# Designing a nanobody against a VOC domain-containing protein

The target, a VOC domain-containing protein: MNRPIHFEIPAEKPERAMRFYEKVFGWKFERWGGPMEYWTINTGTSEPGINGGLMTRRDPAQPCVNTMDVADLDATVGIVEGAGGQCVVPKMPIPGIGWLAYFKDTEGHIFGAMQADPAAK

The starting nanobody, numbered sequentially along its chain: QVQLVETGGGLVQAGGSLRLSCAASGRTFSIKVMAWFRQAPGTEREFVALIWRDGSTYYADSVKGRFVISRDNDKNMAYLQMNSLKSEDTAIYYCGASEYLLNGHGWHENPYSYWGQGTQVTVSS

In silico complex, binder last:
């Protein structure tokens, strides 16, 4: 809870990046459905670690993004804003998975927070 | 701040065509994605099409092959060419813009921070 559970890497040439990470770390990639060119990243199953995502980079400034799990995303929005951050994408459903929002921290970096909820739609 | 103004709506007969325009002004350098959504009475706002700054596009299944989104980055314009119009295309069409390249663009309105006032499209039989 309140820990990074997902990381996202933008890539100019996704297949090149996927081959690089498969060779270097043995990561496995699966295309995720949807409008974005997005692949899930499985970094392992038996040791401590986190899984991630890779998407096409469409702008040089497109950020790598860490996403934290949270128990109550509505409460998290208030805490972030009270601490000097900003909610930049309000809470939205990821169907069958949970609720997601994106924020800026006090340094201007984008991060995400997700509340797991299999009933989200 | 970014302001969006849609034009080009109107009344058209089924099978006809219409072209919508969306003019962006203000801090337009920050816009990464432009999109069209639509809303018929009694329904939720529905995704129609998006275009990223690099010219790549994505379409809702209901309009694929009939609608074409385009943009002119120099003029800060987005366009929606609507062909083979059907009565179910009747709606208020909204232009949206996002300064972020994050998840949700092709299925949800929340990634879009700026919206126009909408333009009515009415398709008569």
């Amino acid at each position: 809870m309140n820990r990074p559970i997902h990381f996202e890497i933008p890539a100019e040439k996704p297949e090149r990046a996927m081959r690089f990470y498969e060779k270097v770390f043995g990561w496995k990639f699966e295309r995720w459905g949807g409008p974005m060119e997005y692949w899930t990243i499985n970094t392992g199953t038996s040791e401590p670690g986190i899984n991630g995502g890779l998407m096409t980079r469409r702008d040089p400034a497109q950020p790598c993004v860490n996403t934290m799990d949270v128990a109550d995303l509505d409460a998290t929005v208030g805490i972030v804003e009270g601490a000097g951050g900003q909610c930049v994408v309000p809470k939205m459903p990821i169907p069958g998975i949970g609720w997601l929002a994106y924020f800026k921290d006090t340094e201007g970096h984008i991060f995400g927070a997700m509340q797991a909820d299999p009933a989200a739609k | 701040q970014v302001q969006l103004v849609e034009t080009g709506g109107g009344l058209v007969q089924a099978g006809g065509s219409l072209r919508l325009s969306c003019a962006a002004s203000g801090r337009t350098f920050s816009i990464k994605v432009m999109a069209w959504f639509r809303q018929a009475p009694g329904t939720e706002r529905e995704f129609v099409a998006l275009i990223w700054r690099d010219g790549s596009t994505y379409y809702a299944d209901s309009v694929k092959g009939r609608f074409v989104i385009s943009r002119d980055n120099d003029k800060n314009m987005a366009y929606l060419q609507m062909n083979s119009l059907k009565s179910e295309d009747t709606a208020i069409y909204y232009c949206g813009a996002s300064e972020y390249l994050l998840n949700g663009h092709g299925w949800h309105e929340n990634p879009y921070s700026y919206w126009g006032q909408g333009t009515q499209v009415t398709v008569s039989s």

All structures and outcomes here are predictions from computer models, and none has been checked by experiment.

## CDR2 and CDR3 around the target's loops

What do D54F, Y58R and H108I do together? The binder's Asp54 forms a salt bridge with target Arg58, its Tyr58 rests on target Pro35, and its His108 lies against target Met92 and Pro93. The mutant is a much poorer predicted binder, with no dependable placement on the target. Giving up a charge pair and two ring contacts at once may be too costly.

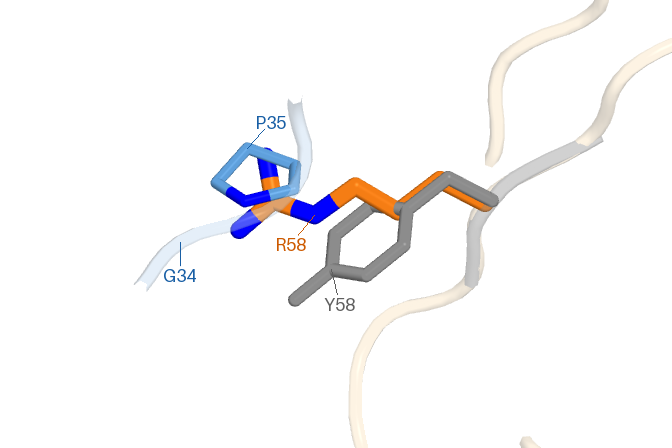
Y58R near target Gly34 and Pro35, laid onto the parent's pose, with the old side chain gray, the new one orange and target residues blue. In every panel, a dashed line is a polar contact in that particular model; some don't hold up in repeat predictions, and the text doesn't count them.

How does W52Y fare with G104P? The binder's Trp52 leans on target Arg58, while Gly104 only grazes target Met92. Predicted binding is poorer. Tyr52 meets target Met36 and Arg58, and Pro104 reaches target Tyr38, but binder Asn103 loses its hydrogen bonds to target Glu8 and Tyr102. That loss, or the smaller ring at 52, may outweigh the gains.

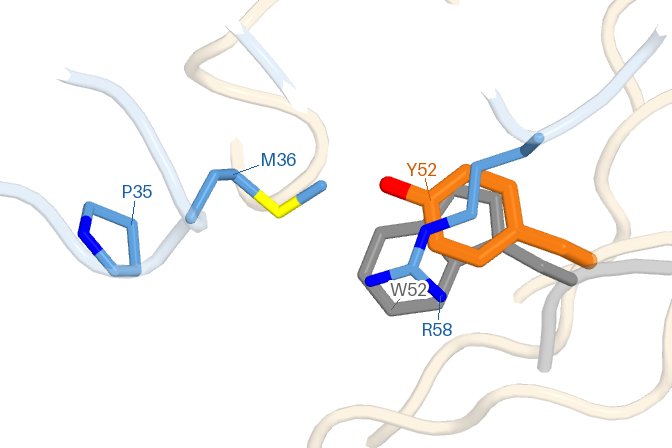
W52Y beside target Pro35, Met36 and Arg58.

What follows from N110F and S113I? The binder's Asn110 hydrogen-bonds to the backbone of target Pro90 and Lys91 and touches Met92; Ser113 just brushes target Val88. The result is a far poorer predicted binder whose position is uncertain. Phenylalanine's side chain cannot make those hydrogen bonds, a plausible cause, although Ile113 may contribute.

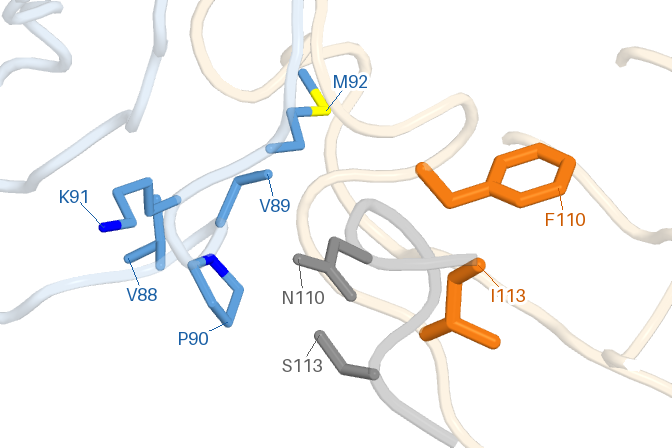
N110F and S113I, laid onto the parent's pose, near target Val88 through Met92.

What about L101F with N103T? The binder's Leu101 sits against target Arg58, Asp59 and Gln62, and Asn103 hydrogen-bonds to target Glu8 and Tyr102. This too is a much poorer predicted binder, and no convincing complex emerges. Branched threonine may fit badly where asparagine sits, but the two replacements cannot be separated here.

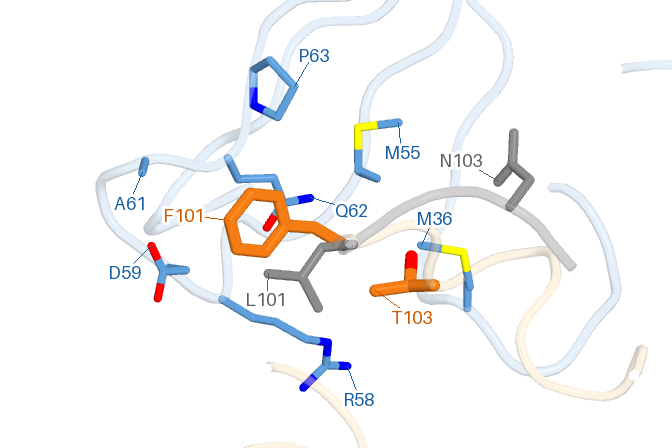
N103T and L101F, laid onto the parent's pose, near target Met55, Arg58, Asp59 and Gln62.

Where do D54N, L102M and G106S lead? The binder's Asp54 pairs with target Arg58, Leu102 nestles against target Tyr102 and Ile110, and Gly106 skims target Pro35. Predicted binding is far poorer, again without a reliable pose. The lost charge, a more flexible side chain at 102 or the loss of glycine's backbone freedom could each matter.

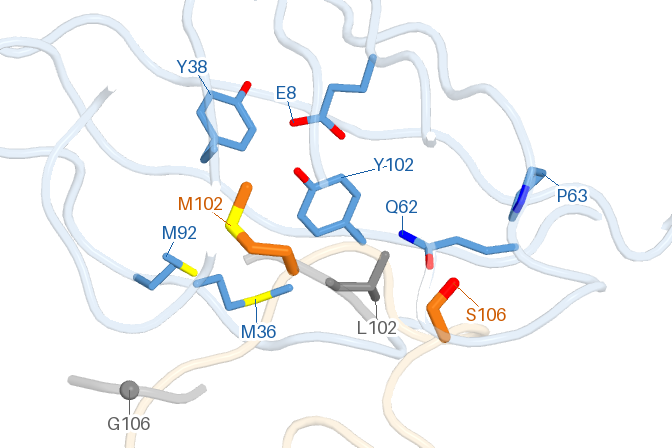
L102M and G106S with target residues including Met36, Pro63 and Tyr102.

## The strand at Val88 and the surface around Tyr38

What happens with D54Q, P111M and S113L? Besides Asp54's salt bridge, these alter binder Pro111, which contacts target Val89 and Met92, and Ser113, at the fringe of target Val88. They give a poorer predicted binder. Gln54 hydrogen-bonds to target Arg58's backbone, Met111 keeps proline's partners, and Leu113 still hardly reaches the target. Binder Trp107 also leaves target Ile94, so the extra bulk seems to buy little.

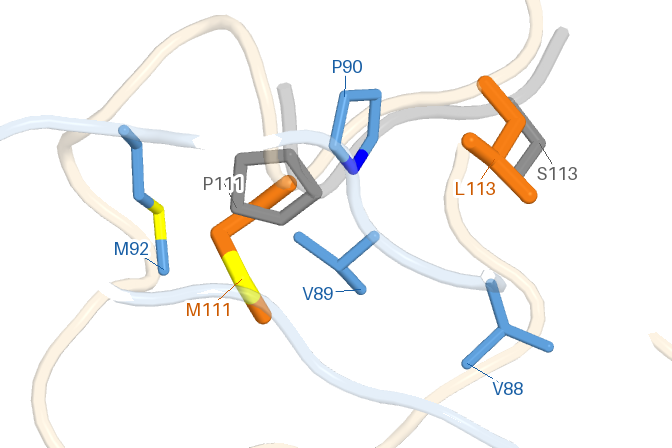
P111M and S113L beside target Val88, Val89, Pro90 and Met92.

How do L101I, G104P and P111Q compare? The binder's Leu101 touches target Arg58, Asp59 and Gln62, Gly104 grazes Met92, and Pro111 covers Val89 and Met92. This mutant is a better predicted binder and becomes the parent sequence. Ile101 gains a backbone hydrogen bond to target Gln62, Pro104 settles against target Trp32 and Tyr38, and Gln111 retains only Met92. Proline suits aromatic faces and may stiffen CDR3, though its earlier pairing with W52Y shows that its company matters.

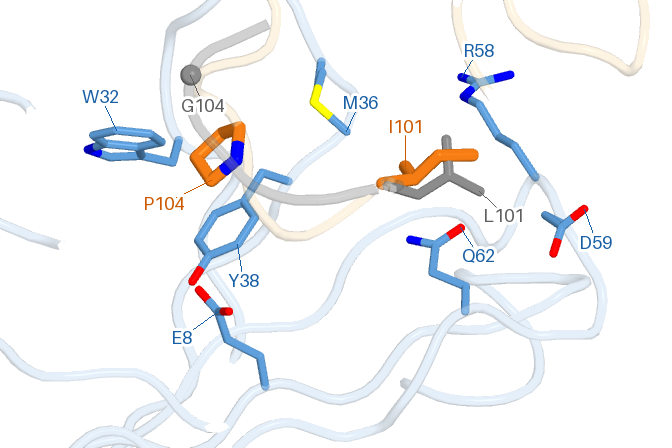
L101I and G104P with target Trp32, Tyr38, Arg58, Asp59 and Gln62.

## The loops at Pro35 and Arg58

Do D54Q and W107M change anything? In the new parent sequence, Asp54 is only faintly in contact with target Arg58, and Trp107 rests on target Pro35. The mutant is a comparable predicted binder, so the parent sequence stays. Gln54 lies along target Arg58 and Met107 still covers Pro35. Apparently there is little charge pairing to lose here, and another nonpolar side chain can serve at 107.

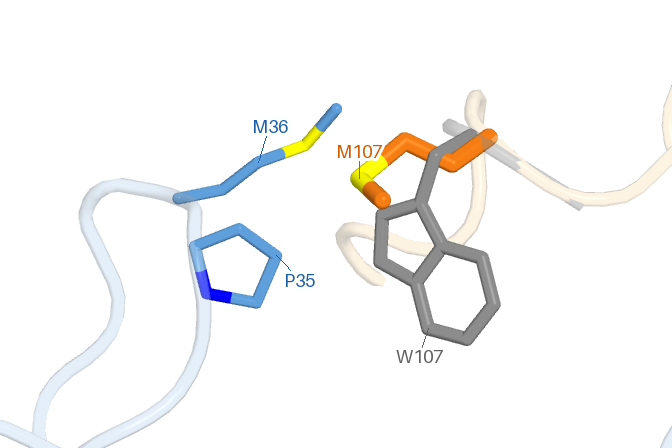
W107M beside target Pro35 and Met36.

And R53G with I101F? The binder's Arg53 has no lasting target contact, while Ile101 touches target Arg58 and Gln62. Predicted binding is essentially unchanged, and neither replacement is kept. Gly53 stays clear of the target, and Phe101 meets target Asp59 and Gln62. This ring seems tolerable, which casts some suspicion on N103T in the earlier pairing, although the parent differs.

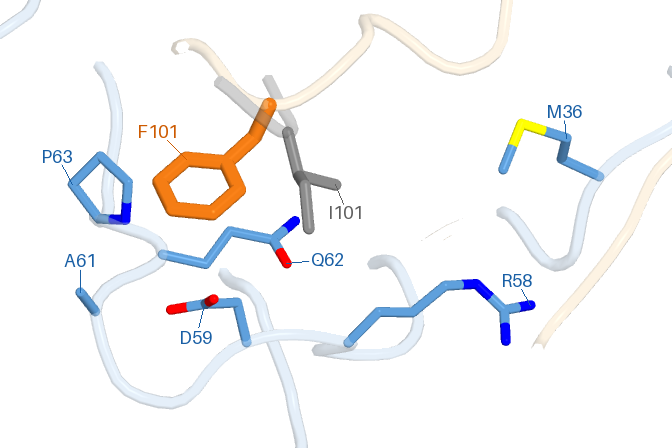
I101F among target Arg58, Asp59, Gln62 and Pro63.

What comes of R53Q, P104W and H108M? The binder's Arg53 has no regular partner, Pro104 contacts target Trp32 and Tyr38, and His108 contacts target Met92 and Pro93. A much poorer predicted binder results, with no trustworthy pose. Tryptophan may be too large for proline's place, or the ring at 108 may be missed.

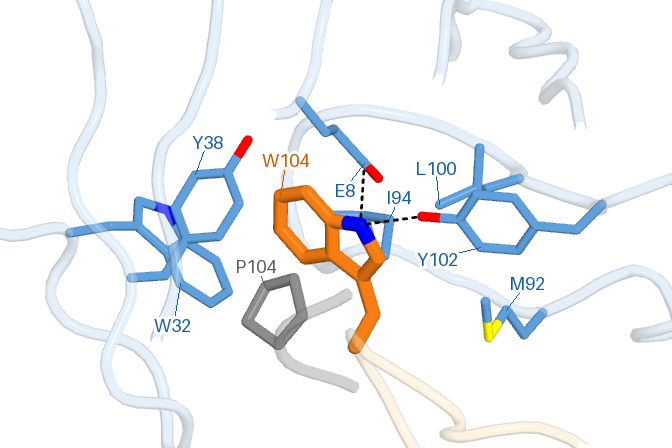
P104W with target residues including Trp32, Tyr38, Met92 and Tyr102.

What is the effect of I101H and N110L? The binder's Ile101 lies against target Arg58 and Gln62, and Asn110 hydrogen-bonds to target Lys91's backbone. Together they make a far poorer predicted binder. His101 keeps the backbone bond to target Gln62 and touches Asp59, while Leu110 trades its hydrogen bond for contact with target Met92. Both mutants with a nonpolar residue at 110 fare badly, suggesting that the exposed target backbone needs a polar partner.

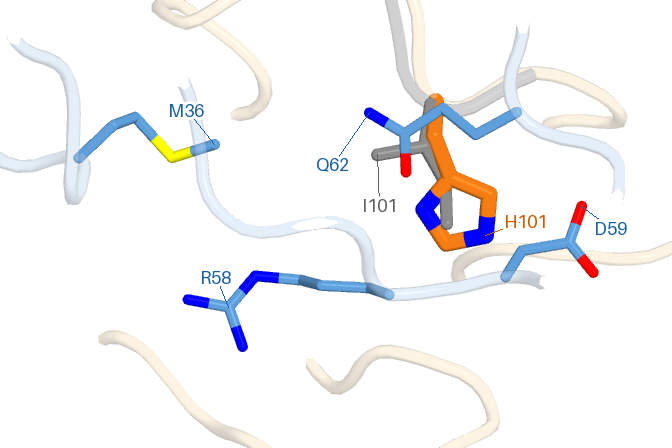
I101H beside target Met36, Arg58, Asp59 and Gln62.

How about W52E and P104V? The binder's Trp52 spans target Met36 and Arg58, and Pro104 sits against Trp32 and Tyr38. Predicted binding is much poorer. Glu52 forms a salt bridge with target Arg58 but leaves Met36, while Val104 shifts to target Met92, Leu100 and Tyr102. An exposed charge pair probably cannot repay the loss of a broad ring and of proline's fit.

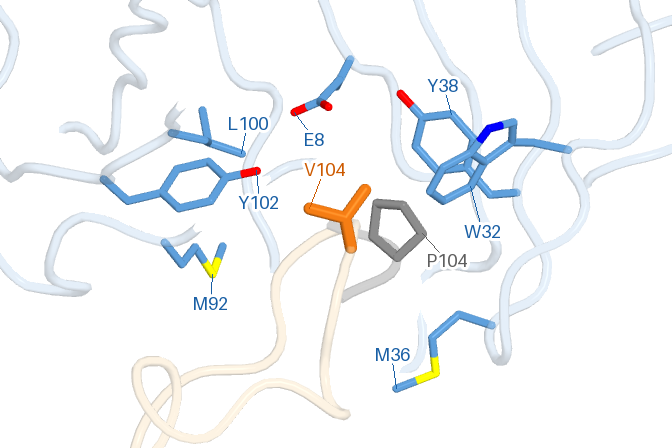
P104V among target Trp32, Tyr38, Met92, Leu100 and Tyr102.

## The strands around Glu8, Leu100 and Tyr102

What do F29S and N103G bring? The binder's Phe29, in CDR1, makes no steady target contact; Asn103 touches and hydrogen-bonds to target Tyr102. The mutant is a better predicted binder, and both replacements carry forward. Ser29 remains off the interface, and Gly103 only skims target Glu8, Met55 and Tyr102. Elsewhere, binder Tyr58 gains a hydrogen bond to target Pro35's backbone, and binder Tyr100 gains one to target Lys104. Glycine may let the loop settle, though an indirect effect of Ser29 is possible.

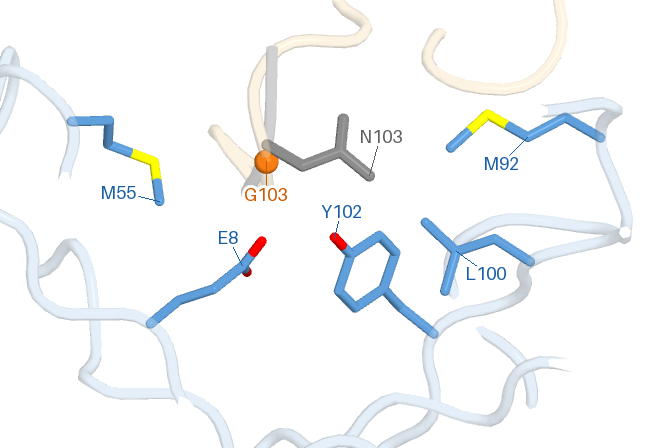
N103G near target Glu8, Met55 and Tyr102.

What if L50Q, Y58L and G103R come next? The binder's Leu50 brushes target Met36, Tyr58 contacts Pro35 and Met36, and Gly103 lies lightly over Glu8, Met55 and Tyr102. This yields a poorer predicted binder. Gln50 changes little, and Arg103 forms a salt bridge with target Glu8 and a hydrogen bond to His6. However, Leu58 cannot keep tyrosine's bond to target Pro35, and binder Tyr100 loses its bond to Lys104. Those losses, or the cost of burying arginine, may dominate.

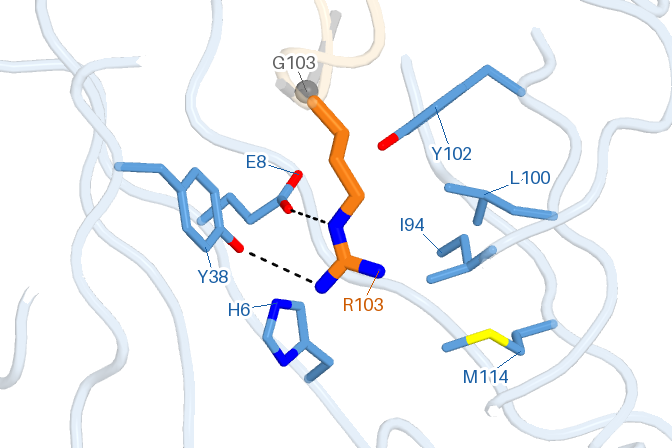
G103R among target His6, Glu8, Leu100 and Tyr102.

How do S56G and H105Y turn out? The binder's Ser56 hydrogen-bonds to target Arg58, and His105 touches target Met92 and Ile94. They produce a better predicted binder, the next parent sequence. Tyr105 reaches target Trp32 and Leu100 as well, plausibly filling this hydrophobic patch more fully. Gly56 scarcely meets target Arg58, but binder Asp54 regains its salt bridge there, so either replacement could contribute.

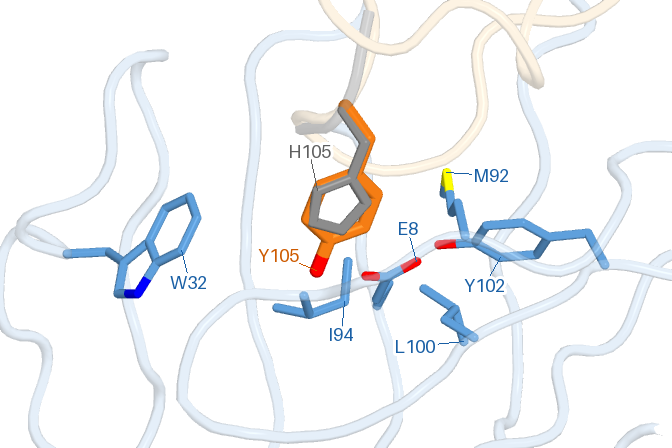
H105Y among target Trp32, Met92, Ile94 and Leu100.

What about I101Q with P104R? The binder's Ile101 rests on target Arg58 and Gln62, and Pro104 on Trp32 and Tyr38. Relative to the parent sequence, this is a poorer predicted binder. Gln101 makes a backbone hydrogen bond to target Gln62 but leaves Arg58, while Arg104 keeps both aromatic neighbors. Contacts explain little here; the loop may miss proline's rigidity.

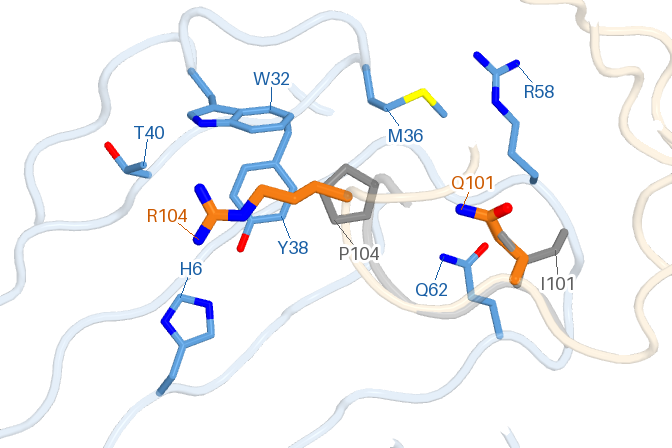
P104R and I101Q with target Trp32, Tyr38, Arg58 and Gln62.

What results from L50N and Y105D? The binder's Leu50 grazes target Met36, and Tyr105 contacts target Trp32, Met92, Ile94 and Leu100. Predicted binding is poorer. Asn50 has no steady contact, Asp105 only brushes target Pro35, Met36 and Met92, and binder Tyr58 slips off Pro35. A short, charged side chain is probably a poor match for this hydrophobic patch.

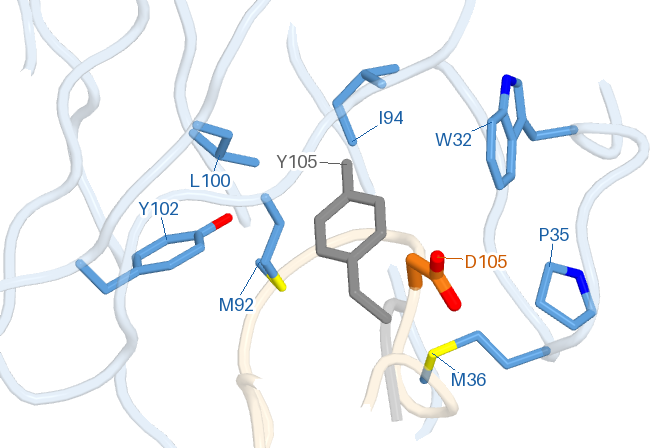
Y105D near target Trp32, Met92, Ile94 and Leu100.

## The whole interface

The best design carries F29S, S56G, L101I, N103G, G104P, H105Y and P111Q. It is a much better predicted binder than the starting nanobody, with a confidently modelled interface.

Its sequence is: QVQLVETGGGLVQAGGSLRLSCAASGRTSSIKVMAWFRQAPGTEREFVALIWRDGGTYYADSVKGRFVISRDNDKNMAYLQMNSLKSEDTAIYYCGASEYILGPYGWHENQYSYWGQGTQVTVSS

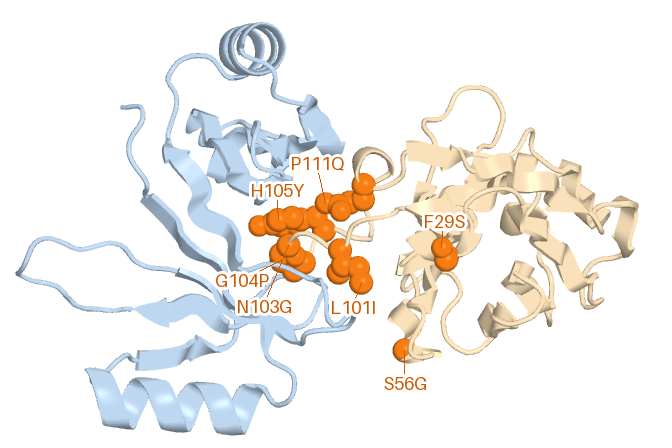
The final complex, with the target pale blue, the binder pale orange and side chains that differ from the start as orange spheres.

The predictions favor a CDR3 that covers the target's nonpolar surface, although replacements always come in groups, so single-position preferences are inferences. Binder Tyr105 supplies a large ring for target Trp32, Met92, Ile94 and Leu100, and compact Pro104 fits against Trp32 and Tyr38, preceded by glycine at 103. Position 101 suits a hydrophobic side chain beside target Arg58 and Gln62. Binder Tyr100 and Leu102 flank target Ile110, His108 covers target Met92 and Pro93, and Asn110 offers a polar partner to target Lys91's backbone.

Outside CDR3, the models favor binder Trp52 and Tyr58 against the target's Pro35–Met36 loop. Complementary charges sit nearby, with binder Asp54 facing target Arg58 and binder Lys32 facing target Asp59.

The predictions argue against nonpolar residues at binder position 110, giving up proline at 104, and exchanging the rings at 52, 58 or 105 for charged or smaller side chains. They also give little reason to chase new salt bridges at the expense of existing packing and hydrogen bonds.